# Tuning a minibinder against a ChsH2 OB-fold protein

The target was a bacterial ChsH2 C-terminal OB-fold domain-containing protein. Its binding site was a patch of β-strands, rich in aliphatic and aromatic side chains and bordered by a partly charged loop and a stretch of helix.

Target sequence: MSEKDPQTTPQPPSRVVSVEDQPFWDALDAGTFMLARCTCGASYARSQACLRCGANAQALTWGPASGRGTVRTFIVFDKPYHPYFKERLPYVVAVVALEEGPEITTNVIDTDVANVKIGMPVRIIIRKRGEHAIHQASARV

The starting design was a 68-residue minibinder: GEEITVEEFLELLRKGSVRRIILDDEKDGVSVTVRLKDADDDDDDEDNYETYLIEGISAASLHDRLVQ

Modelled complex:
Amino acid sequence: MSEKDPQTTPQPPSRVVSVEDQPFWDALDAGTFMLARCTCGASYARSQACLRCGANAQALTWGPASGRGTVRTFIVFDKPYHPYFKERLPYVVAVVALEEGPEITTNVIDTDVANVKIGMPVRIIIRKRGEHAIHQASARV
Amino acid sequence: GEEITVEEFLELLRKGSVRRIILDDEKDGVSVTVRLKDADDDDDDEDNYETYLIEGISAASLHDRLVQ
Repeated sequence: MSEKDPQTTPQPPSRVVSVEDQPFWDALDAGTFMLARCTCGASYARSQACLRCGANAQALTWGPASGRGTVRTFIVFDKPYHPYFKERLPYVVAVVALEEGPEITTNVIDTDVANVKIGMPVRIIIRKRGEHAIHQASARV
Repeated sequence: GEEITVEEFLELLRKGSVRRIILDDEKDGVSVTVRLKDADDDDDDEDNYETYLIEGISAASLHDRLVQ
């Protein structure tokens, strides 16, 4: 395969989309990062019953989130276990603790891998890839 | 290497001390080598390297589970 064909650049790993989380993904495609919010104040990254007060998942509403968070833990990969990463080595997958409370797993970008550390501030950014967006954690806060 | 399940491996990662992972496809599973946080490259301490076998999954599929 020719490495000179940028129009066929490998796509990011596929999104795992459930019916209950469709509002999150639709909003992401429209440029908004959202969380599911309980009236008690708890926030979640996916549709679920509230763990704080017990409200049913249907009682939670999706709304815009700040996108601010910190790296809770991370793993560096030196091999491309997905074609998207063939020219993005080494790459980082991190658990990001969002300021609203939930954790998400995504790549850390916009920094050298050697600079990634626990507690590092990150900002969720949204990138459009074809018809669909992805979200990643940028070190450029 | 020690045989573990996918769920046991994910729980190990939640402890936060693993910093690098190498996944190697095997005939019936994947060999997972983990490197601990801040390991000295010259350190022969077994605490810095652990290798596990997880059956019934490929390196690509396990990676997908890790990145969601």

The binder's first strand ran alongside the target strand that holds I75, V76 and F77. Its first helix sat near target R72 and I75, and its second faced target F77, Y81, F85 and Y91.

All structures and outcomes here were predicted by computer, not measured. Each step was compared with the reference, meaning the best design up to that point, and only mutations that improved on it were carried forward.

## The paired strands

The first step, R20A, made the design far less likely to bind, by the model. From the first strand, binder R20 had rested against target V76 and formed a salt bridge with target D78. Alanine has neither the reach nor the charge for this, which may explain why the variant could not be placed reliably on the target.

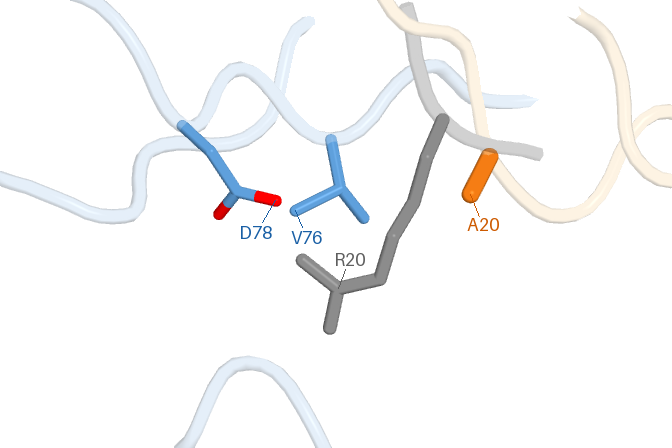
R20A beside target V76 and D78, with the old side chain in gray, the new one in orange and target residues in blue. Each close-up shows one of several predicted models, with close polar atoms joined by dashes; the description keeps to bonds found in a majority of the models.

R20K+L66Q was predicted to bind far worse, and its position on the target was uncertain. Lysine kept the charge at position 20 but changed its shape, while glutamine put a polar group where L66, in the binder's second helix, had touched target F77. Either mutation could have been responsible.

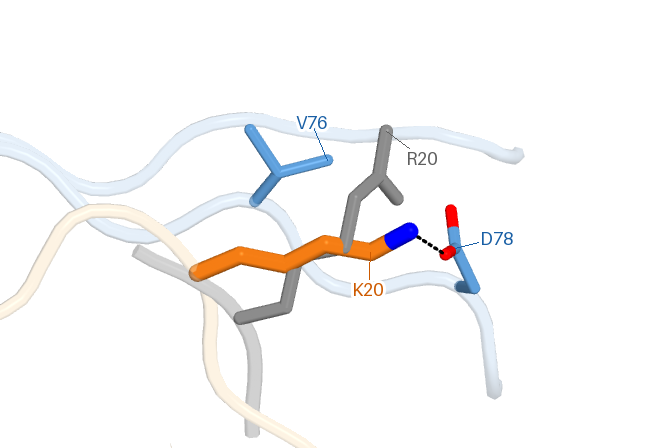
R20K with target V76 and D78.

I22V left the modelled interaction about the same, so it was not kept. Both side chains leaned against target K79, suggesting that the extra carbon of isoleucine contributed little.

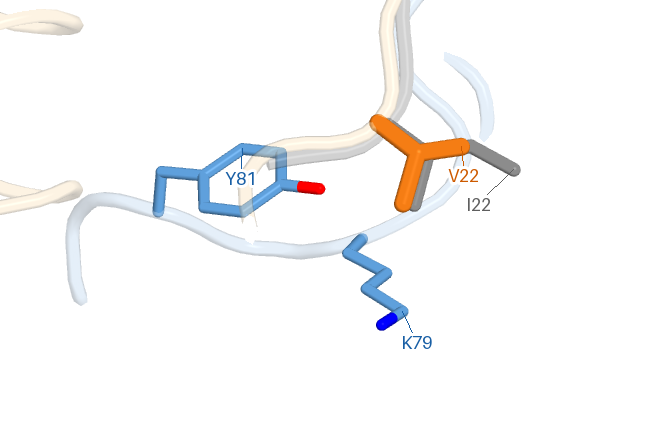
I22V with target K79 and Y81.

With L23T, the modelled interaction became much weaker. Binder L23 had lain against target Y81 and hydrogen-bonded to it through its own backbone. No dependable complex emerged with threonine, perhaps because a shorter, more polar side chain is a poor partner for an aromatic ring.

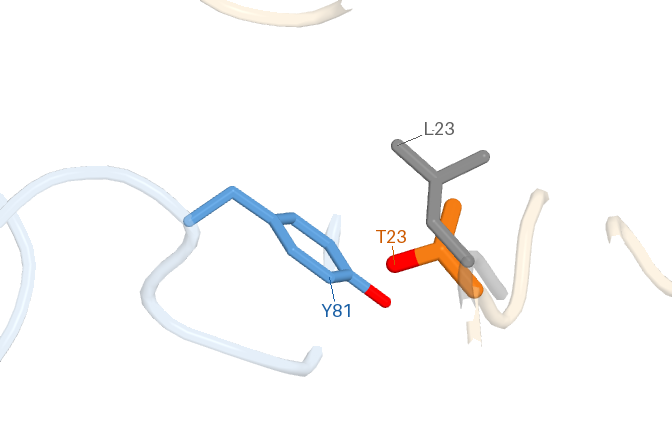
L23T with target Y81, the variant overlaid on the earlier design's pose.

## The hydrophobic face around target I75 and Y81

L13W+V67M was predicted to bind better and became the reference. In the binder's first helix, L13 had reached only target I75, whereas tryptophan spread across T73, F74, I75, V93, A94 and V95. In the second helix, M67 kept valine's contact with target V93 and added F85. Binder V18 also met target I75, and binder R19 gained a hydrogen bond to target T73. Covering more nonpolar surface probably helped, though the two mutations could not be credited separately.

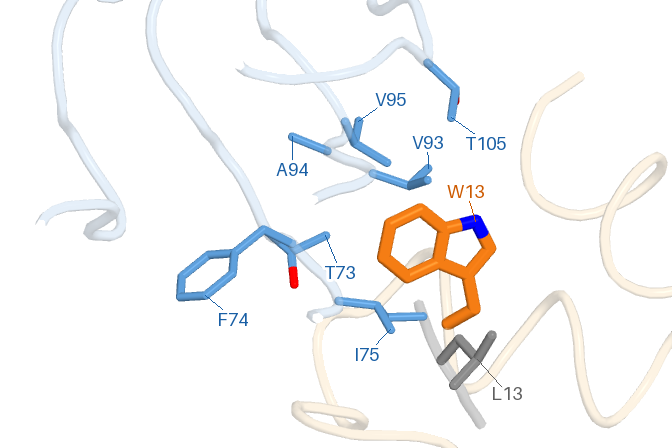
L13W with target T73, F74, I75, V93, A94, V95 and T105.

L23E+L66A was predicted to be very harmful. It put a charge where binder L23 had met target Y81 and cut back the side chain that had touched target F77. Both changes plausibly cost hydrophobic contact, but there was no trustworthy bound structure to check this against.

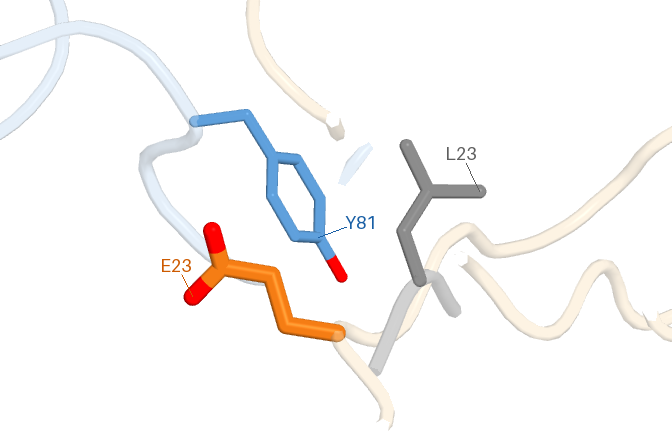
L23E with target Y81, the variant overlaid on the earlier design's pose.

V18F strengthened the modelled interaction and was carried forward. This binder loop residue touched target I75 both before and after, and the larger ring may have covered it more fully. Elsewhere, binder A59 came into contact with target Y81, while binder R19 lost hydrogen bonds to target T73 and the F74 backbone. The contacts alone did not clearly explain the gain.

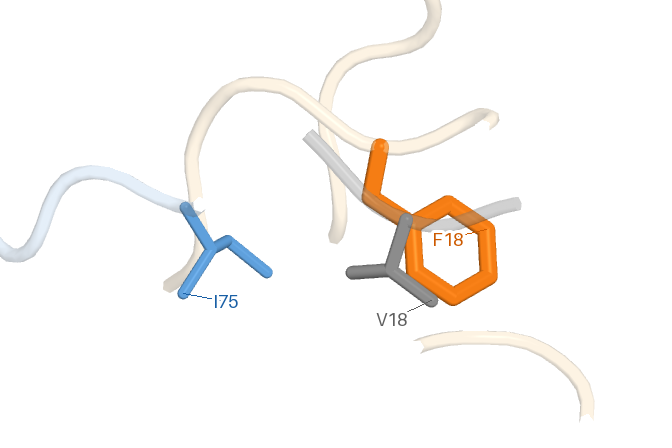
V18F with target I75.

By the model, W13L+L23V was far less likely to bind. Leucine at position 13 shrank the broad tryptophan footprint back to target I75, while binder V23 kept both the backbone hydrogen bond and the contact with target Y81. Binder F18 traded target I75 for a backbone hydrogen bond to T73, and binder R19 lost its contact with target F74 and its backbone pairing with V76. Losing tryptophan was a plausible cause, but L23V may have contributed.

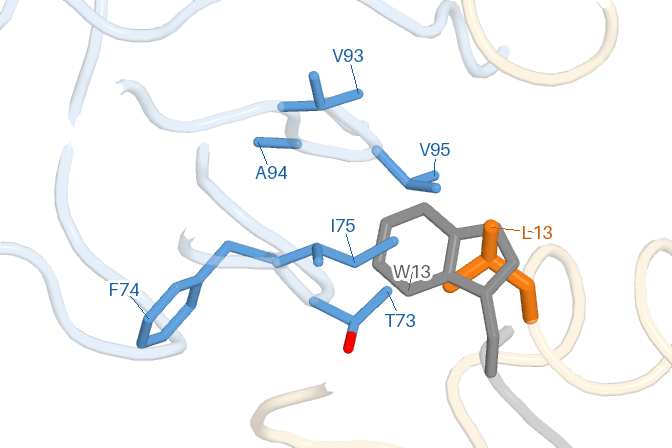
W13L with target T73, F74, I75, V93, A94 and V95.

## The second helix and the tail

A60G+Q68N was predicted to be harmless but brought no gain, and the reference stayed. Position 60, in the binder's second helix, only grazed target Y81 with either residue. At the binder's C-terminus, Q68 had brushed target T105, and asparagine brushed target R46 as well. Such marginal contacts probably left little to gain or lose.

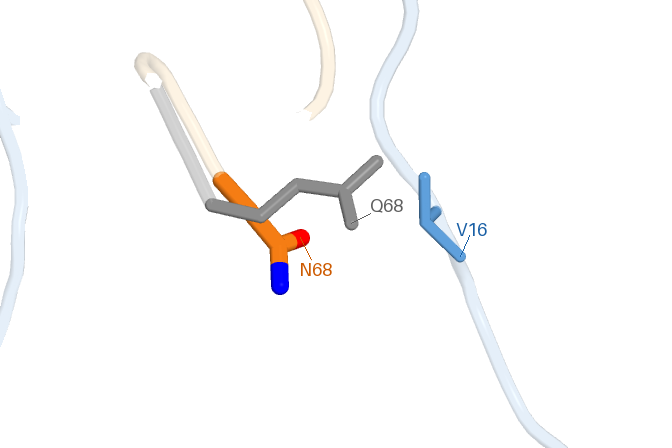
Q68N with target V16.

## The first strand and its neighbours

Predicted binding was far worse with R19A+L23F. Binder R19 had lain against target F74 and paired with the V76 backbone, but alanine only skimmed target F74 and I118. Binder F23 touched target F77 and Y81, yet lacked leucine's backbone hydrogen bond to Y81, and binder L66 picked up target I75. The added nonpolar contacts apparently could not make up for a loosened strand, whichever mutation caused it.

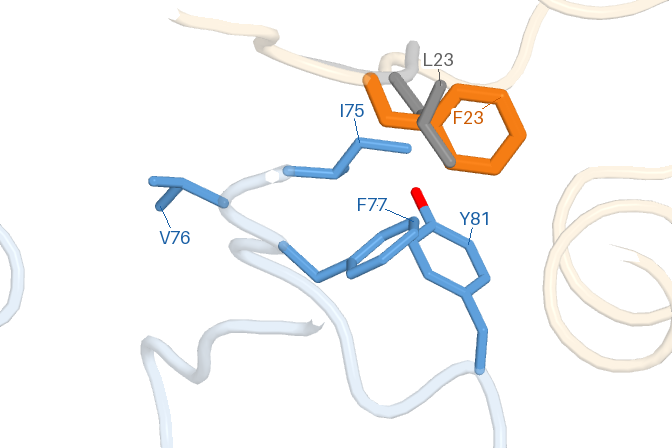
L23F with target I75, V76, F77 and Y81, the old binder overlaid on the new pose.

R14V+R20G greatly weakened the modelled interaction. In the first helix, binder R14 had made a backbone hydrogen bond to target R72, which valine hardly reached. Glycine at position 20 gave up the salt bridge to target D78 and most of the contact with V76. Binder S17 and F18 found new contacts around target F74, but binder R19 lost its pairing with target V76, and binder I22 left target K79. The result echoed R20A, although R14V may have shared the blame.

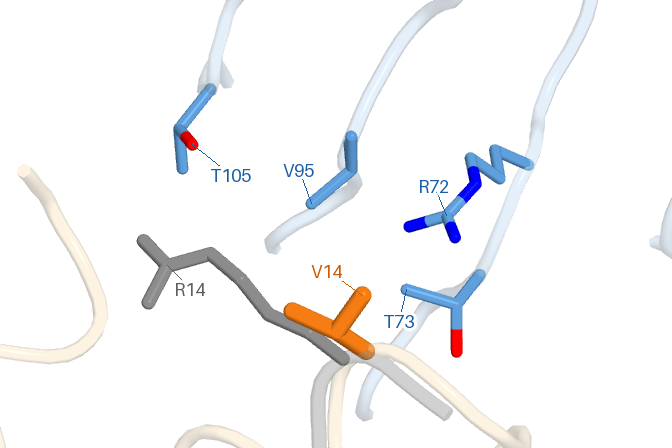
R14V with target R72, T73, V95 and T105.

R19T on its own was predicted to bind worse. Threonine preserved both the contact with target F74 and the backbone hydrogen bond with target V76, so the contacts did not explain the drop. Arginine's length or charge may have mattered.

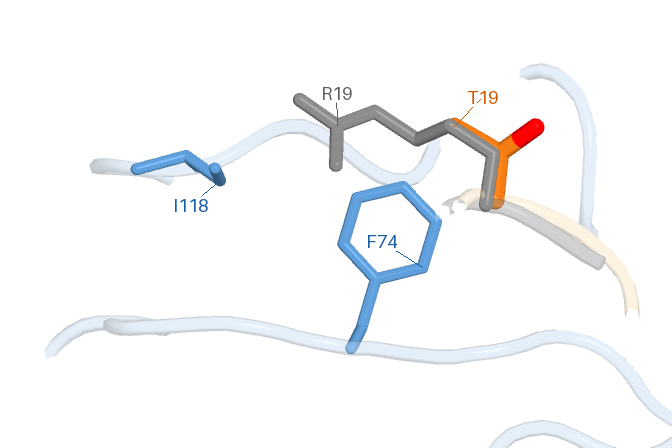
R19T with target F74 and I118.

I21F+L23E made binding much less likely in the model. Binder I21 had sat against target I75 and F77 while its backbone paired with V76, and phenylalanine kept only the I75 contact. Binder E23 touched target F77 and Y81 and hydrogen-bonded to the latter. Meanwhile, binder F18 left target I75, R19 lost its pairing with target V76, and R20 lost its salt bridge. A bulky ring, a charge among aromatics, or both may have pushed the strand out of place.

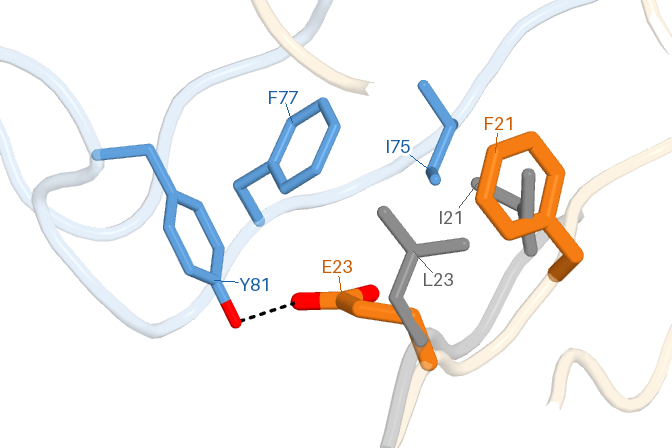
I21F+L23E with target I75, F77 and Y81, the old binder overlaid on the new pose.

I21V+I22V was predicted to be helpful, and both mutations joined the reference. Binder V21 retained the contacts with target I75 and F77 and the pairing with V76. Binder V22 drew back from target K79, and binder R19 regained a hydrogen bond to the target F74 backbone. Valine suits β-strands, and its smaller size may have let the strands settle together. I22V had been neutral in the starting design, which hinted at a role for I21V, but that mutation was never tried alone.

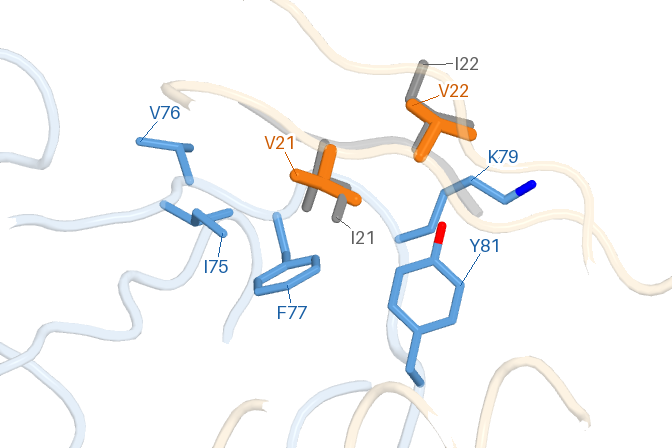
I21V+I22V with target I75, V76, F77, K79 and Y81.

The modelled interaction got weaker with R19T+V22L. Leucine at position 22 restored contact with target K79. Threonine at position 19 still touched target F74 and paired with V76, but lacked arginine's hydrogen bond to the F74 backbone. That bond was unlikely to be the whole explanation, since R19T had also hurt a reference that did not have it.

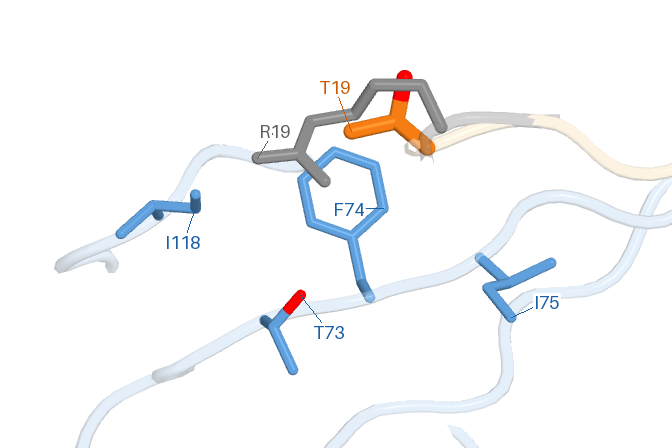
R19T with target T73, F74, I75 and I118.

F18L was about as likely to bind as the reference, by the model, and was not adopted. Leucine met target I75 just as phenylalanine had, so this binder loop position did not seem to need an aromatic ring.

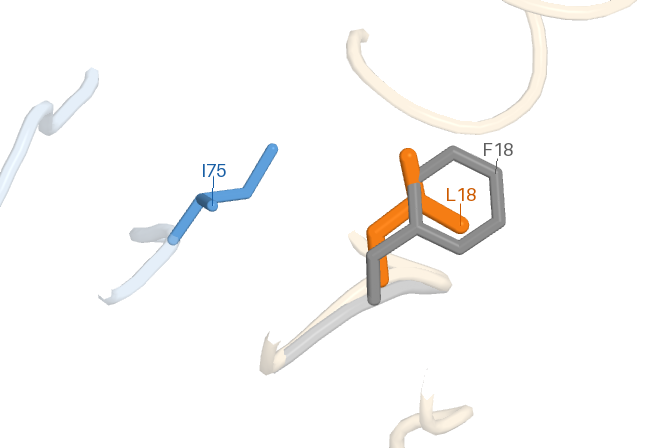
F18L with target I75.

R19T+A60K was predicted to be harmful. Binder T19 again lacked the hydrogen bond to the target F74 backbone, while lysine at position 60, like alanine, made only glancing contact with target Y81. The decline was consistent with that of R19T alone.

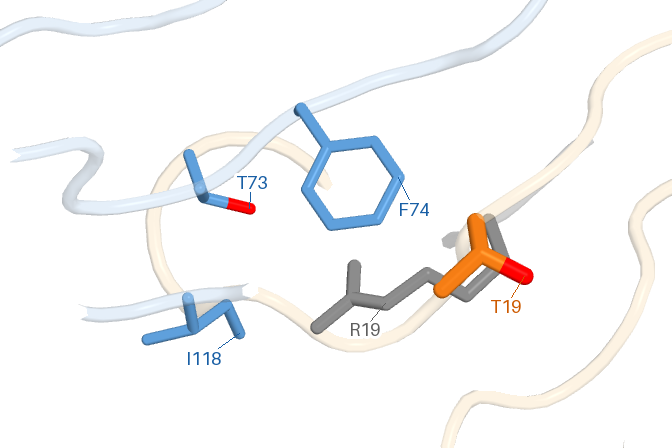
R19T with target T73, F74 and I118.

## The interface as a whole

The best design carried L13W+V18F+I21V+I22V+V67M. It was predicted to bind far better than the starting design, and its interface was modelled with confidence.

Final sequence: GEEITVEEFLELWRKGSFRRVVLDDEKDGVSVTVRLKDADDDDDDEDNYETYLIEGISAASLHDRLMQ

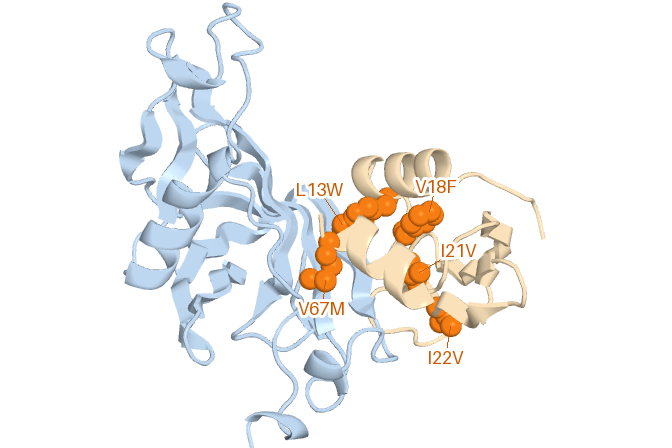
The final complex, with the target in pale blue, the binder in pale orange and side chains that differ from the start as orange spheres.

The predictions favored a binder strand that paired with the backbone of target V76 through positions 19 and 21. Along it, they preferred arginine at 19 against target F74, arginine at 20 to reach target D78, a compact branched residue at 21 over target I75 and F77, and leucine at 23 beside target Y81.

Around that strand, they favored generous hydrophobic cover. Tryptophan at binder position 13 and methionine at 67 helped as a pair, and either phenylalanine or leucine suited position 18. Binder H63 and L66 lay against the target's aromatic patch, and binder D24 formed a salt bridge with target K79, though none of these was tested alone. Binder positions 22, 60 and 68 tolerated conservative changes.

The predictions argued against shortening either strand arginine or replacing binder L23, since every variant that did so fared worse. With less certainty, because these mutations came in pairs, they also disfavored a bulky ring at position 21 and a small or polar residue at 66. Above all, they disfavored new contacts that came at the expense of the strand pairing.